# Side-chain changes in a minibinder against an RloB family protein

The starting design was a 64-residue minibinder modelled against an RloB family protein, where it paired with the target's strands and laid a helix on either side.

Target sequence: MFGRFSLNKQDKISLVFDHDEHTPQELLECFDQAKKSRYDITILFSNICFEVWILMHFEPVTAAYTRKQLFAKLSGEKYFNEEYSRNKGQKINILRDRISTAVKNANRISSPSDESTKIIKKDPYTNVNLYLKDIFQTEQY

Starting binder sequence: MEKRVIVVMMSKVEAVKEFLKNLDGAVLIEKDGKLYLRLKDGELVKVYIASDNIVSKMISEISQ

Here is the predicted structure of the unmutated complex.
């Protein structure tokens, strides 16, 4: 059993969260509550869902896809070449060599200066690229 | 400066709201090789510490 540790103010929390057809008010409330938190909260947001970021590893994403369309596309021969699902182990190692491509593609649609009121309306959208330093733990010194 | 980056996957607005509401005083615990935040209301929320394999965990753990 691992020990128990309280959160401290220097901890960063990244919430991975999908648009998933929530209303604008619902989304803005989440961004607002995260901003008002005493902790350092970042919402890693993707519209329609996280698979926009995944698809960007393979190609530019400029069309608005539904969740079903993204899952079907990622299942194709050009991509994972097996049924894509979130609860099944995927051949994720093909993504490791494509991260720079994903960043290049995502940088076309997201900017650090985008405010939440603008972000929630963008389709497609992902901001995972903007926080890769945190996600990949570049602070492992 | 030492900073932990804790990653949480949430699928619903109400889950995000309850998480943020109960985050103060939360405790990071390990159970059966997995990490959780035990929130103020006693709820356990599965979390990850950011690392170079976090993308694979995001794919496998994000709920539908």

The binder's first strand formed backbone hydrogen bonds with target K12, S14 and V16, while its second strand and the preceding loop paired with target F5 and L7. Its first helix rested against target F17, C30 and Q33, and its second against target F50, I135 and F136.

All structures and binding outcomes here came from computation, not experiment. Each variant was compared with the template, meaning the best design up to that point. Changes always refer to the binder.

## D24Y and L35W

Binder D24 formed a salt bridge with target R38 and a hydrogen bond with target Y39, whereas binder L35 had no steady contact. Making both aromatic caused a large predicted loss. The tyrosine lay against target Y39 without either polar interaction, the tryptophan reached target G3 and F5, and the backbone bond to target L7 disappeared. The added surface probably could not compensate for a loosened binder loop.

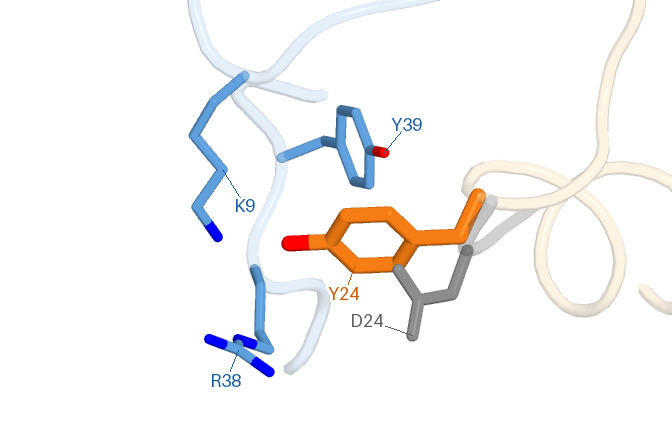
D24Y beside target K9, R38 and Y39, with the old side chain gray, the new one orange and target residues blue. Only one of the repeated predictions is pictured each time, with dashes for its possible hydrogen bonds; only those that persist from model to model count as bonds in the text.

## L23I and I62V

These conservative changes replaced binder L23, which touched target L7, I13 and Y39, and binder I62, which touched target F50 and R86. The variant ranked about the same and was not kept. Isoleucine preserved the loop's contacts, while the shorter valine lost target F50, suggesting some tolerance at the helix end.

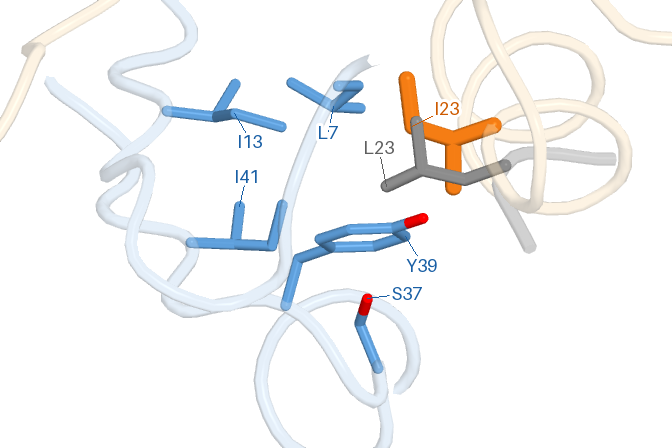
L23I among target L7, I13, S37, Y39 and I41.

## R4K and A50P

Lysine replaced binder R4, salt-bridged to target D11, and proline replaced binder A50, next to target I135. Computed binding went up, and this variant became the template. Lysine kept the salt bridge and added a backbone hydrogen bond to target D11, while proline touched target Q137 as well as I135. Proline may also have stiffened its loop, but either change could account for the gain.

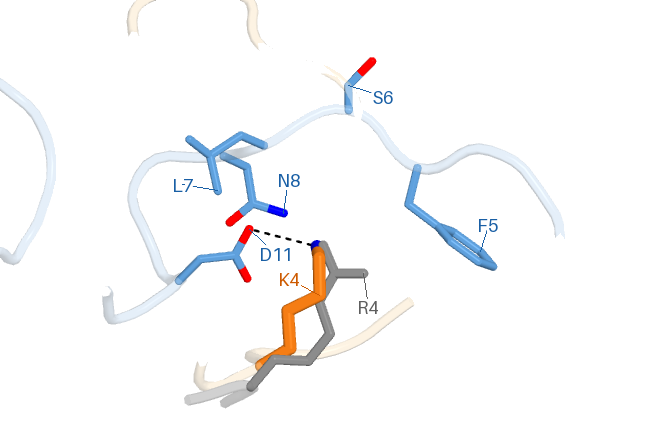
R4K with target F5, S6, L7, N8 and D11.

## I6L and V16I

Binder I6 paired through its backbone with target K12 and S14, and binder V16 contacted target L15, F17 and C30. Substituting leucine and isoleucine left predicted binding essentially unchanged, so the template stood. Strand pairing survived, although the new isoleucine lost target L15. Both sites apparently accepted a similar aliphatic side chain.

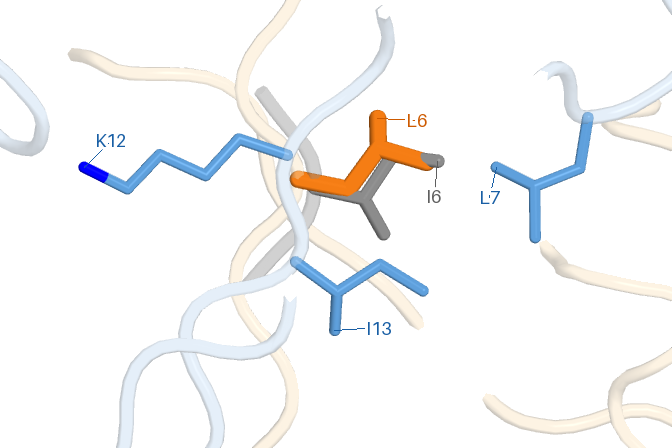
I6L near target L7, K12 and I13.

## V5Y and S51N

Binder V5, against target D134, became tyrosine, and binder S51, which only grazed target I135 and F136, became asparagine. The variant was predicted to bind more tightly, and both changes were carried forward. Tyrosine spanned target K12 and D134, whereas asparagine remained peripheral. The ring's broader reach offered a plausible explanation, though it was not tested alone.

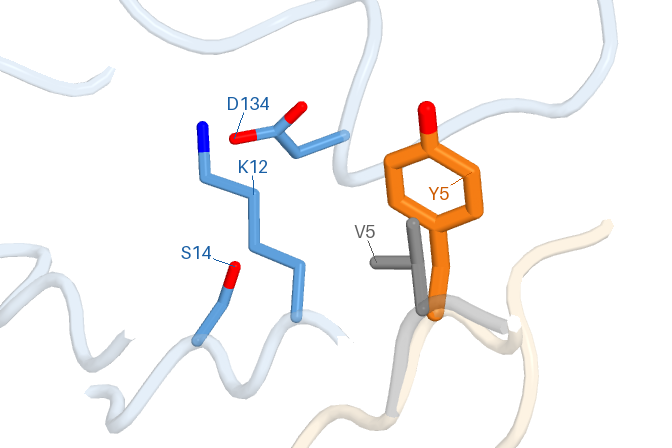
V5Y alongside target K12, S14 and D134.

## I6T and P50A

Threonine replaced the strand-pairing binder I6, and alanine returned in place of binder P50, which by then contacted target I135, F136 and Q137. This pair ranked worse and was dropped. Threonine lost the backbone bonds to target K12 and S14, and alanine retained only target I135. Disturbed pairing, a more flexible loop or both may have been responsible.

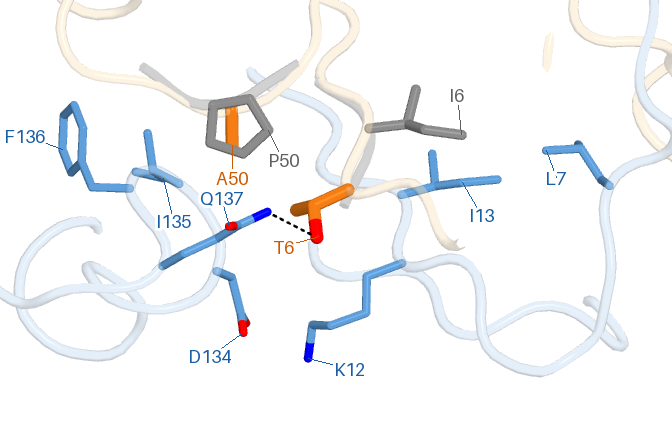
P50A and I6T with target L7, K12, I13 and D134 through Q137.

## K17A and I29K

Binder K17 formed a salt bridge with target E29, and binder I29 leaned on target R4. With alanine and lysine in their places, computed binding fell sharply. Neither new residue held a steady contact, the binder shifted, and its first helix lost packing against target I13, C30 and A34. Removing a charge pair and placing a positive charge near an arginine were both plausible causes.

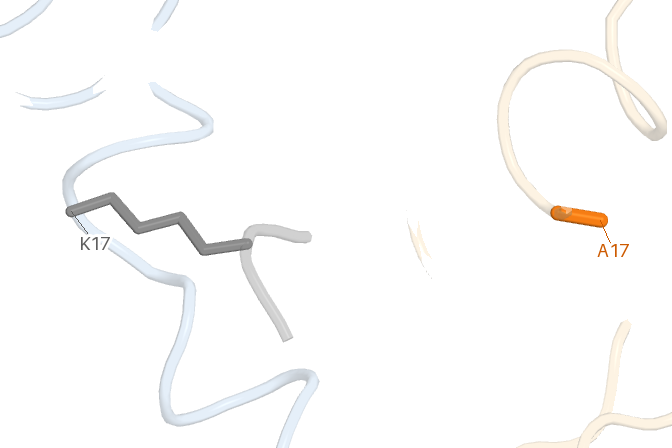
K17A with the old binder laid onto the new pose, and no target residue near enough to draw.

## V13M and A26F

Both changes added bulk, at binder V13 among target F17, H22, E26 and C30, and at binder A26 against target L7. The result was a predicted loss. The new residues kept those partners, but nearby contacts rearranged, with binder V16 losing target L15 and binder L23 losing target L7. The larger side chains may have displaced their neighbors.

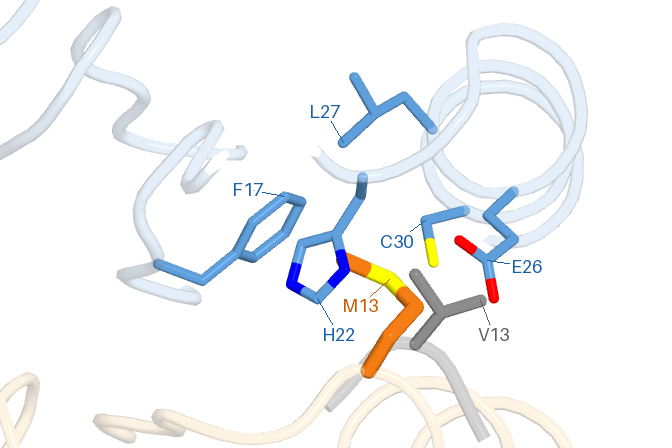
V13M among target F17, H22, E26, L27 and C30.

## I6L and I29V

Leucine again replaced binder I6, paired with target K12 and S14, while valine replaced binder I29 beside target R4. The ranking hardly moved, and the template was retained. The backbone bonds persisted, and valine only brushed target G3 and R4, suggesting that close packing from binder position 29 mattered little.

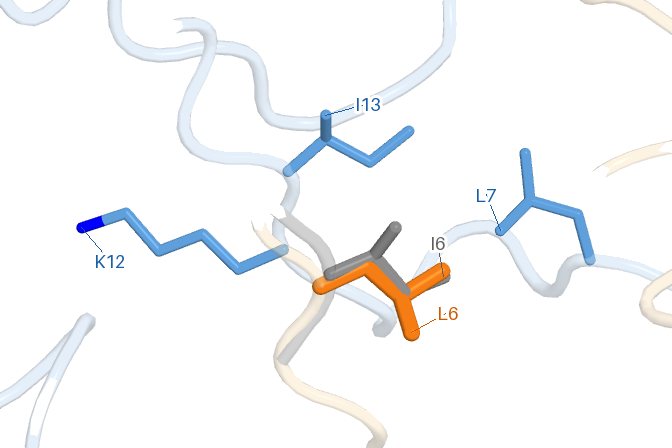
I6L beside target L7, K12 and I13.

## N51D and D52P

Binder N51 lightly touched target I135 and F136, and binder D52 made a backbone hydrogen bond to target R96. Aspartate and proline brought no appreciable predicted gain or loss and were not adopted. Aspartate formed a backbone bond with target I135, while proline kept target R96 and reached target Q137. The added contacts did not explain the flat result.

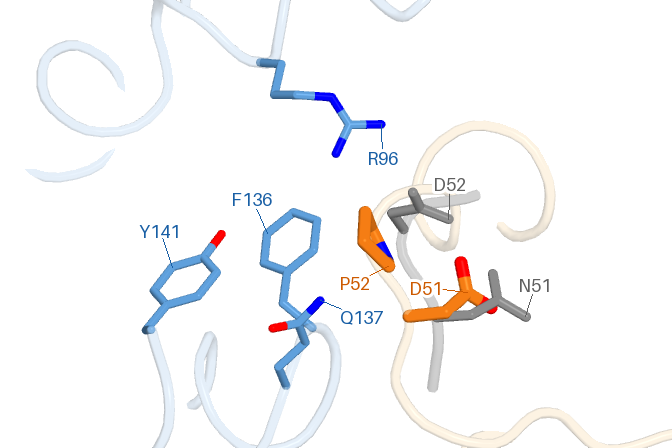
D52P and N51D with target R96, F136, Q137 and Y141.

## F19V and L28Y

Valine replaced binder F19, which covered target I13 and L15, and tyrosine replaced binder L28, paired with target F5. The variant was predicted to bind more weakly. Tyrosine added packing against target S6 and L7 and a hydrogen bond to target D11, but valine scarcely reached target L15, and binder K4 lost its salt bridge. Those losses probably outweighed the additions.

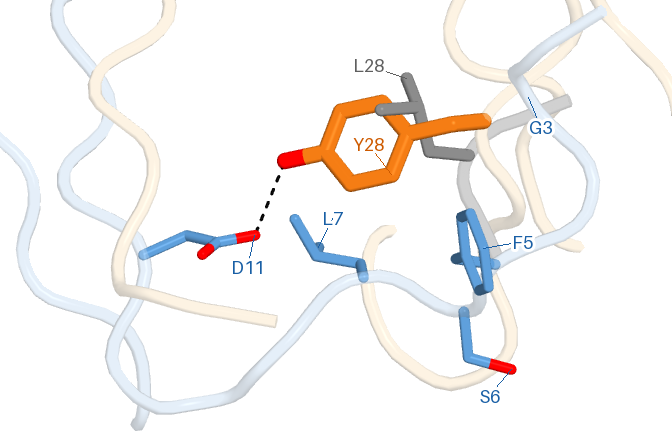
L28Y near target G3, F5, S6, L7 and D11.

## I6S and L20Q

Polar residues replaced binder I6, in the paired strand, and binder L20, nestled against target Q33, A34 and I41. The design ranked far worse. Glutamine found hydrogen bonds to target Q33 and A34, but serine lost the strand's bonds to target K12 and S14, as threonine had. That pairing seemed to depend on a sizable hydrophobic side chain, and burying glutamine may have added a cost.

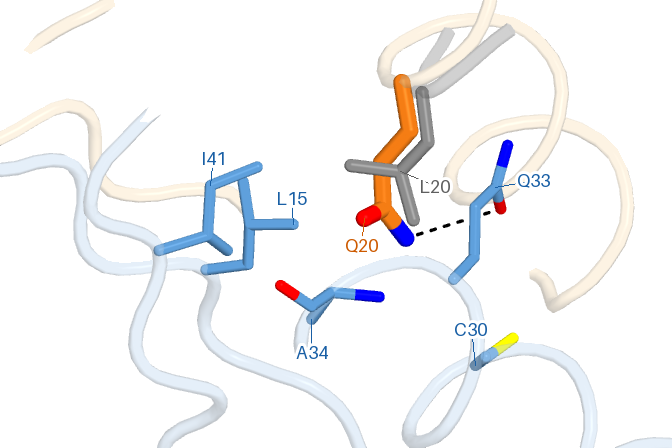
L20Q among target L15, C30, Q33, A34 and I41.

## V7I and V55I

Isoleucine replaced both binder V7, in marginal contact with target S14 and V16, and binder V55, against target F136 and Y141. A predicted gain made this the new template. Binder I7 reached target I135, and binder I55 lay against target F50 and F136. Slightly larger side chains probably filled this hydrophobic region better, though their contributions were not separated.

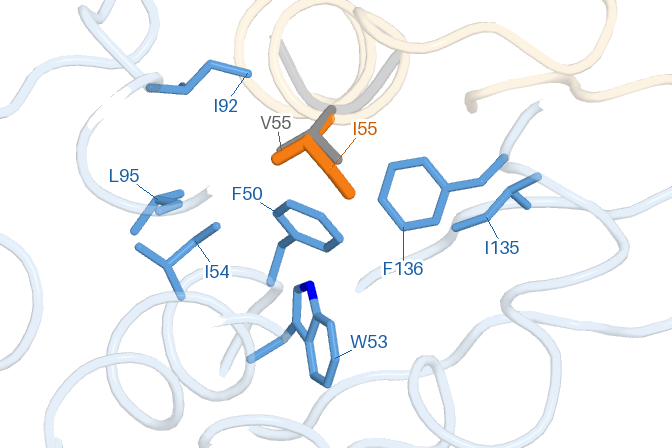
V55I with target F50, W53, I54, I92, L95, I135 and F136.

## M10I and V13M

Binder M10, backbone-bonded to target V16, became isoleucine, and binder V13, beside target F17 and C30, again became methionine. Computed binding went down. Isoleucine touched target L15 but lost the backbone bond. Methionine kept its partners, yet binder V16 lost target L15 and C30. A frayed strand end and a crowded helix could each have contributed.

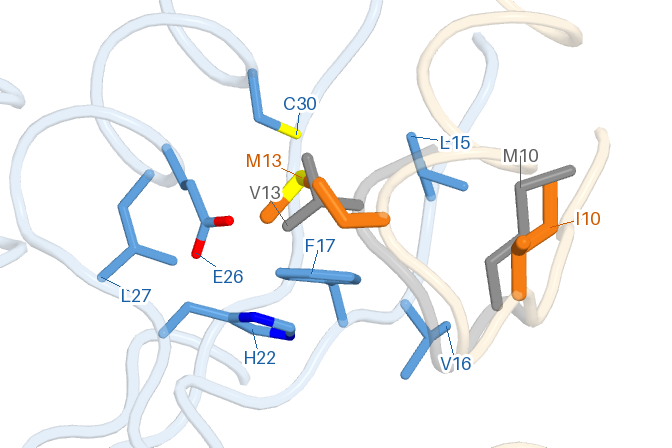
V13M and M10I with target L15, V16, F17, H22, E26, L27 and C30.

## V13Y and A26I

Tyrosine took the place of binder V13 among target F17, H22, E26 and C30, and isoleucine replaced binder A26, backbone-bonded to target L7. Weaker binding was predicted. Tyrosine hydrogen-bonded to target H22 and E26 but gave up target F17 and C30, and isoleucine lost the backbone bond. Both sites appeared better suited to small residues.

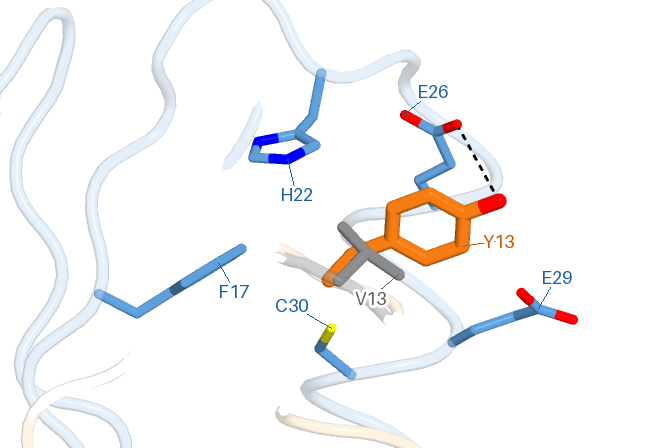
V13Y near target F17, H22, E26, E29 and C30.

## Y5E and I55V

Glutamate replaced binder Y5, which lay across target K12 and D134, while binder I55, against target F50 and F136, reverted to valine. The combination ranked worse. Valine kept those contacts and added target I92, whereas glutamate lost the ring's packing and sat near the negatively charged target D134. Repulsion was a likely factor, although the reversion could also have mattered.

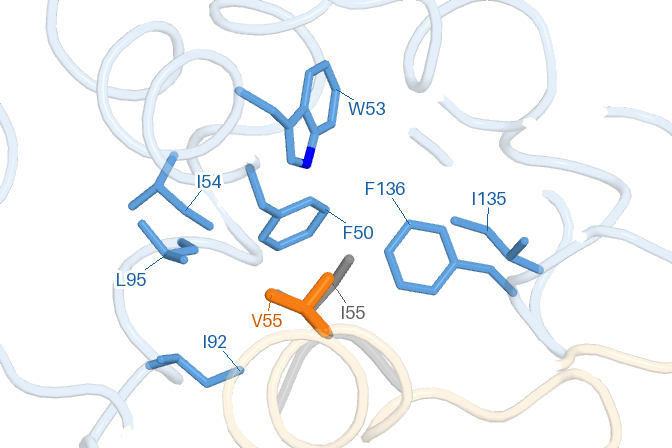
I55V with target F50, W53, I54, I92, L95, I135 and F136.

## L23F and D52A

Binder L23, against target L7, I13 and Y39, became phenylalanine, and binder D52, by then only skimming target R96, F136 and Q137, became alanine. A predicted loss left the template in place. The ring additionally reached target I41, and alanine made a backbone bond to target R96. However, binder G25 lost its bond to target Y39 and binder A26 its packing against target L7, hinting that the ring distorted the loop.

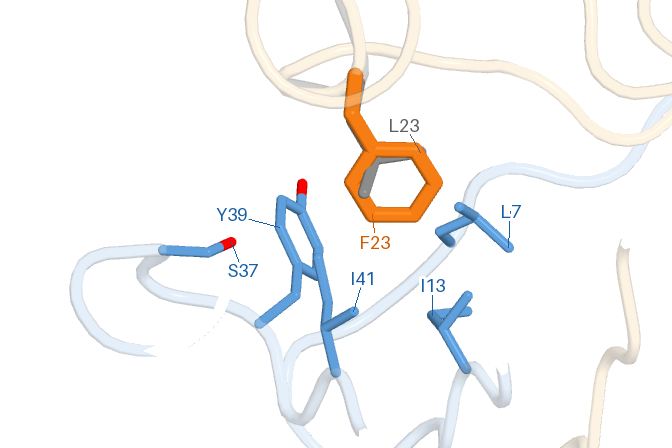
L23F among target L7, I13, S37, Y39 and I41.

## The resulting design and the target's preferences

The best design came from the V7I and V55I variant and also carried R4K, V5Y, A50P and S51N. It ranked far better than the start, with a confidently predicted interface.

Final binder sequence: MEKKYIIVMMSKVEAVKEFLKNLDGAVLIEKDGKLYLRLKDGELVKVYIPNDNIISKMISEISQ

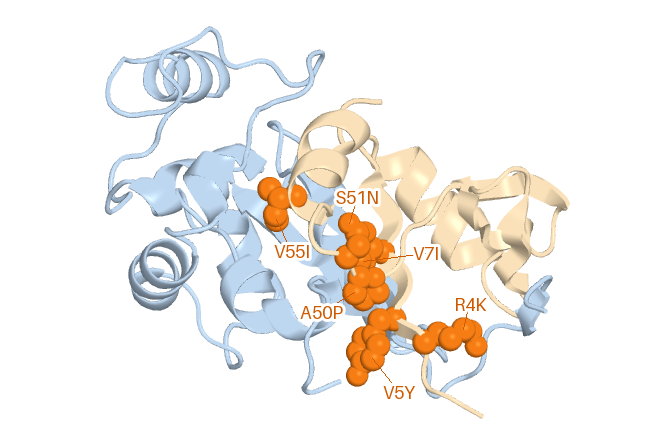
The final complex, with the target pale blue, the binder pale orange and side chains that differ from the start as orange spheres.

Because changes came in pairs, preferences at single positions remained inferences. The predictions favored intact backbone pairing with target K12, S14 and V16, supported by isoleucine or leucine at binder position 6 and methionine at 10. Along that strand, they favored lysine at 4 facing target D11 and tyrosine at 5 across target K12 and D134.

Around the binder's first helix, they favored closely fitted hydrophobic residues: small at 13 and 26, aromatic at 19, and aliphatic at 16, 20 and 23. Salt bridges from binder K17 to target E29 and from binder D24 to target R38 bordered this patch. Facing target F50, I135 and F136, the preferred binder had isoleucines at 7 and 55 and proline at 50.

The predictions disfavored variants with polar residues at binder positions 6 or 20, extra bulk at 13, 23 or 26, broken salt bridges, or like charges beside target D134 or R4. New contacts generally failed to compensate when existing strand pairing or salt bridges were lost.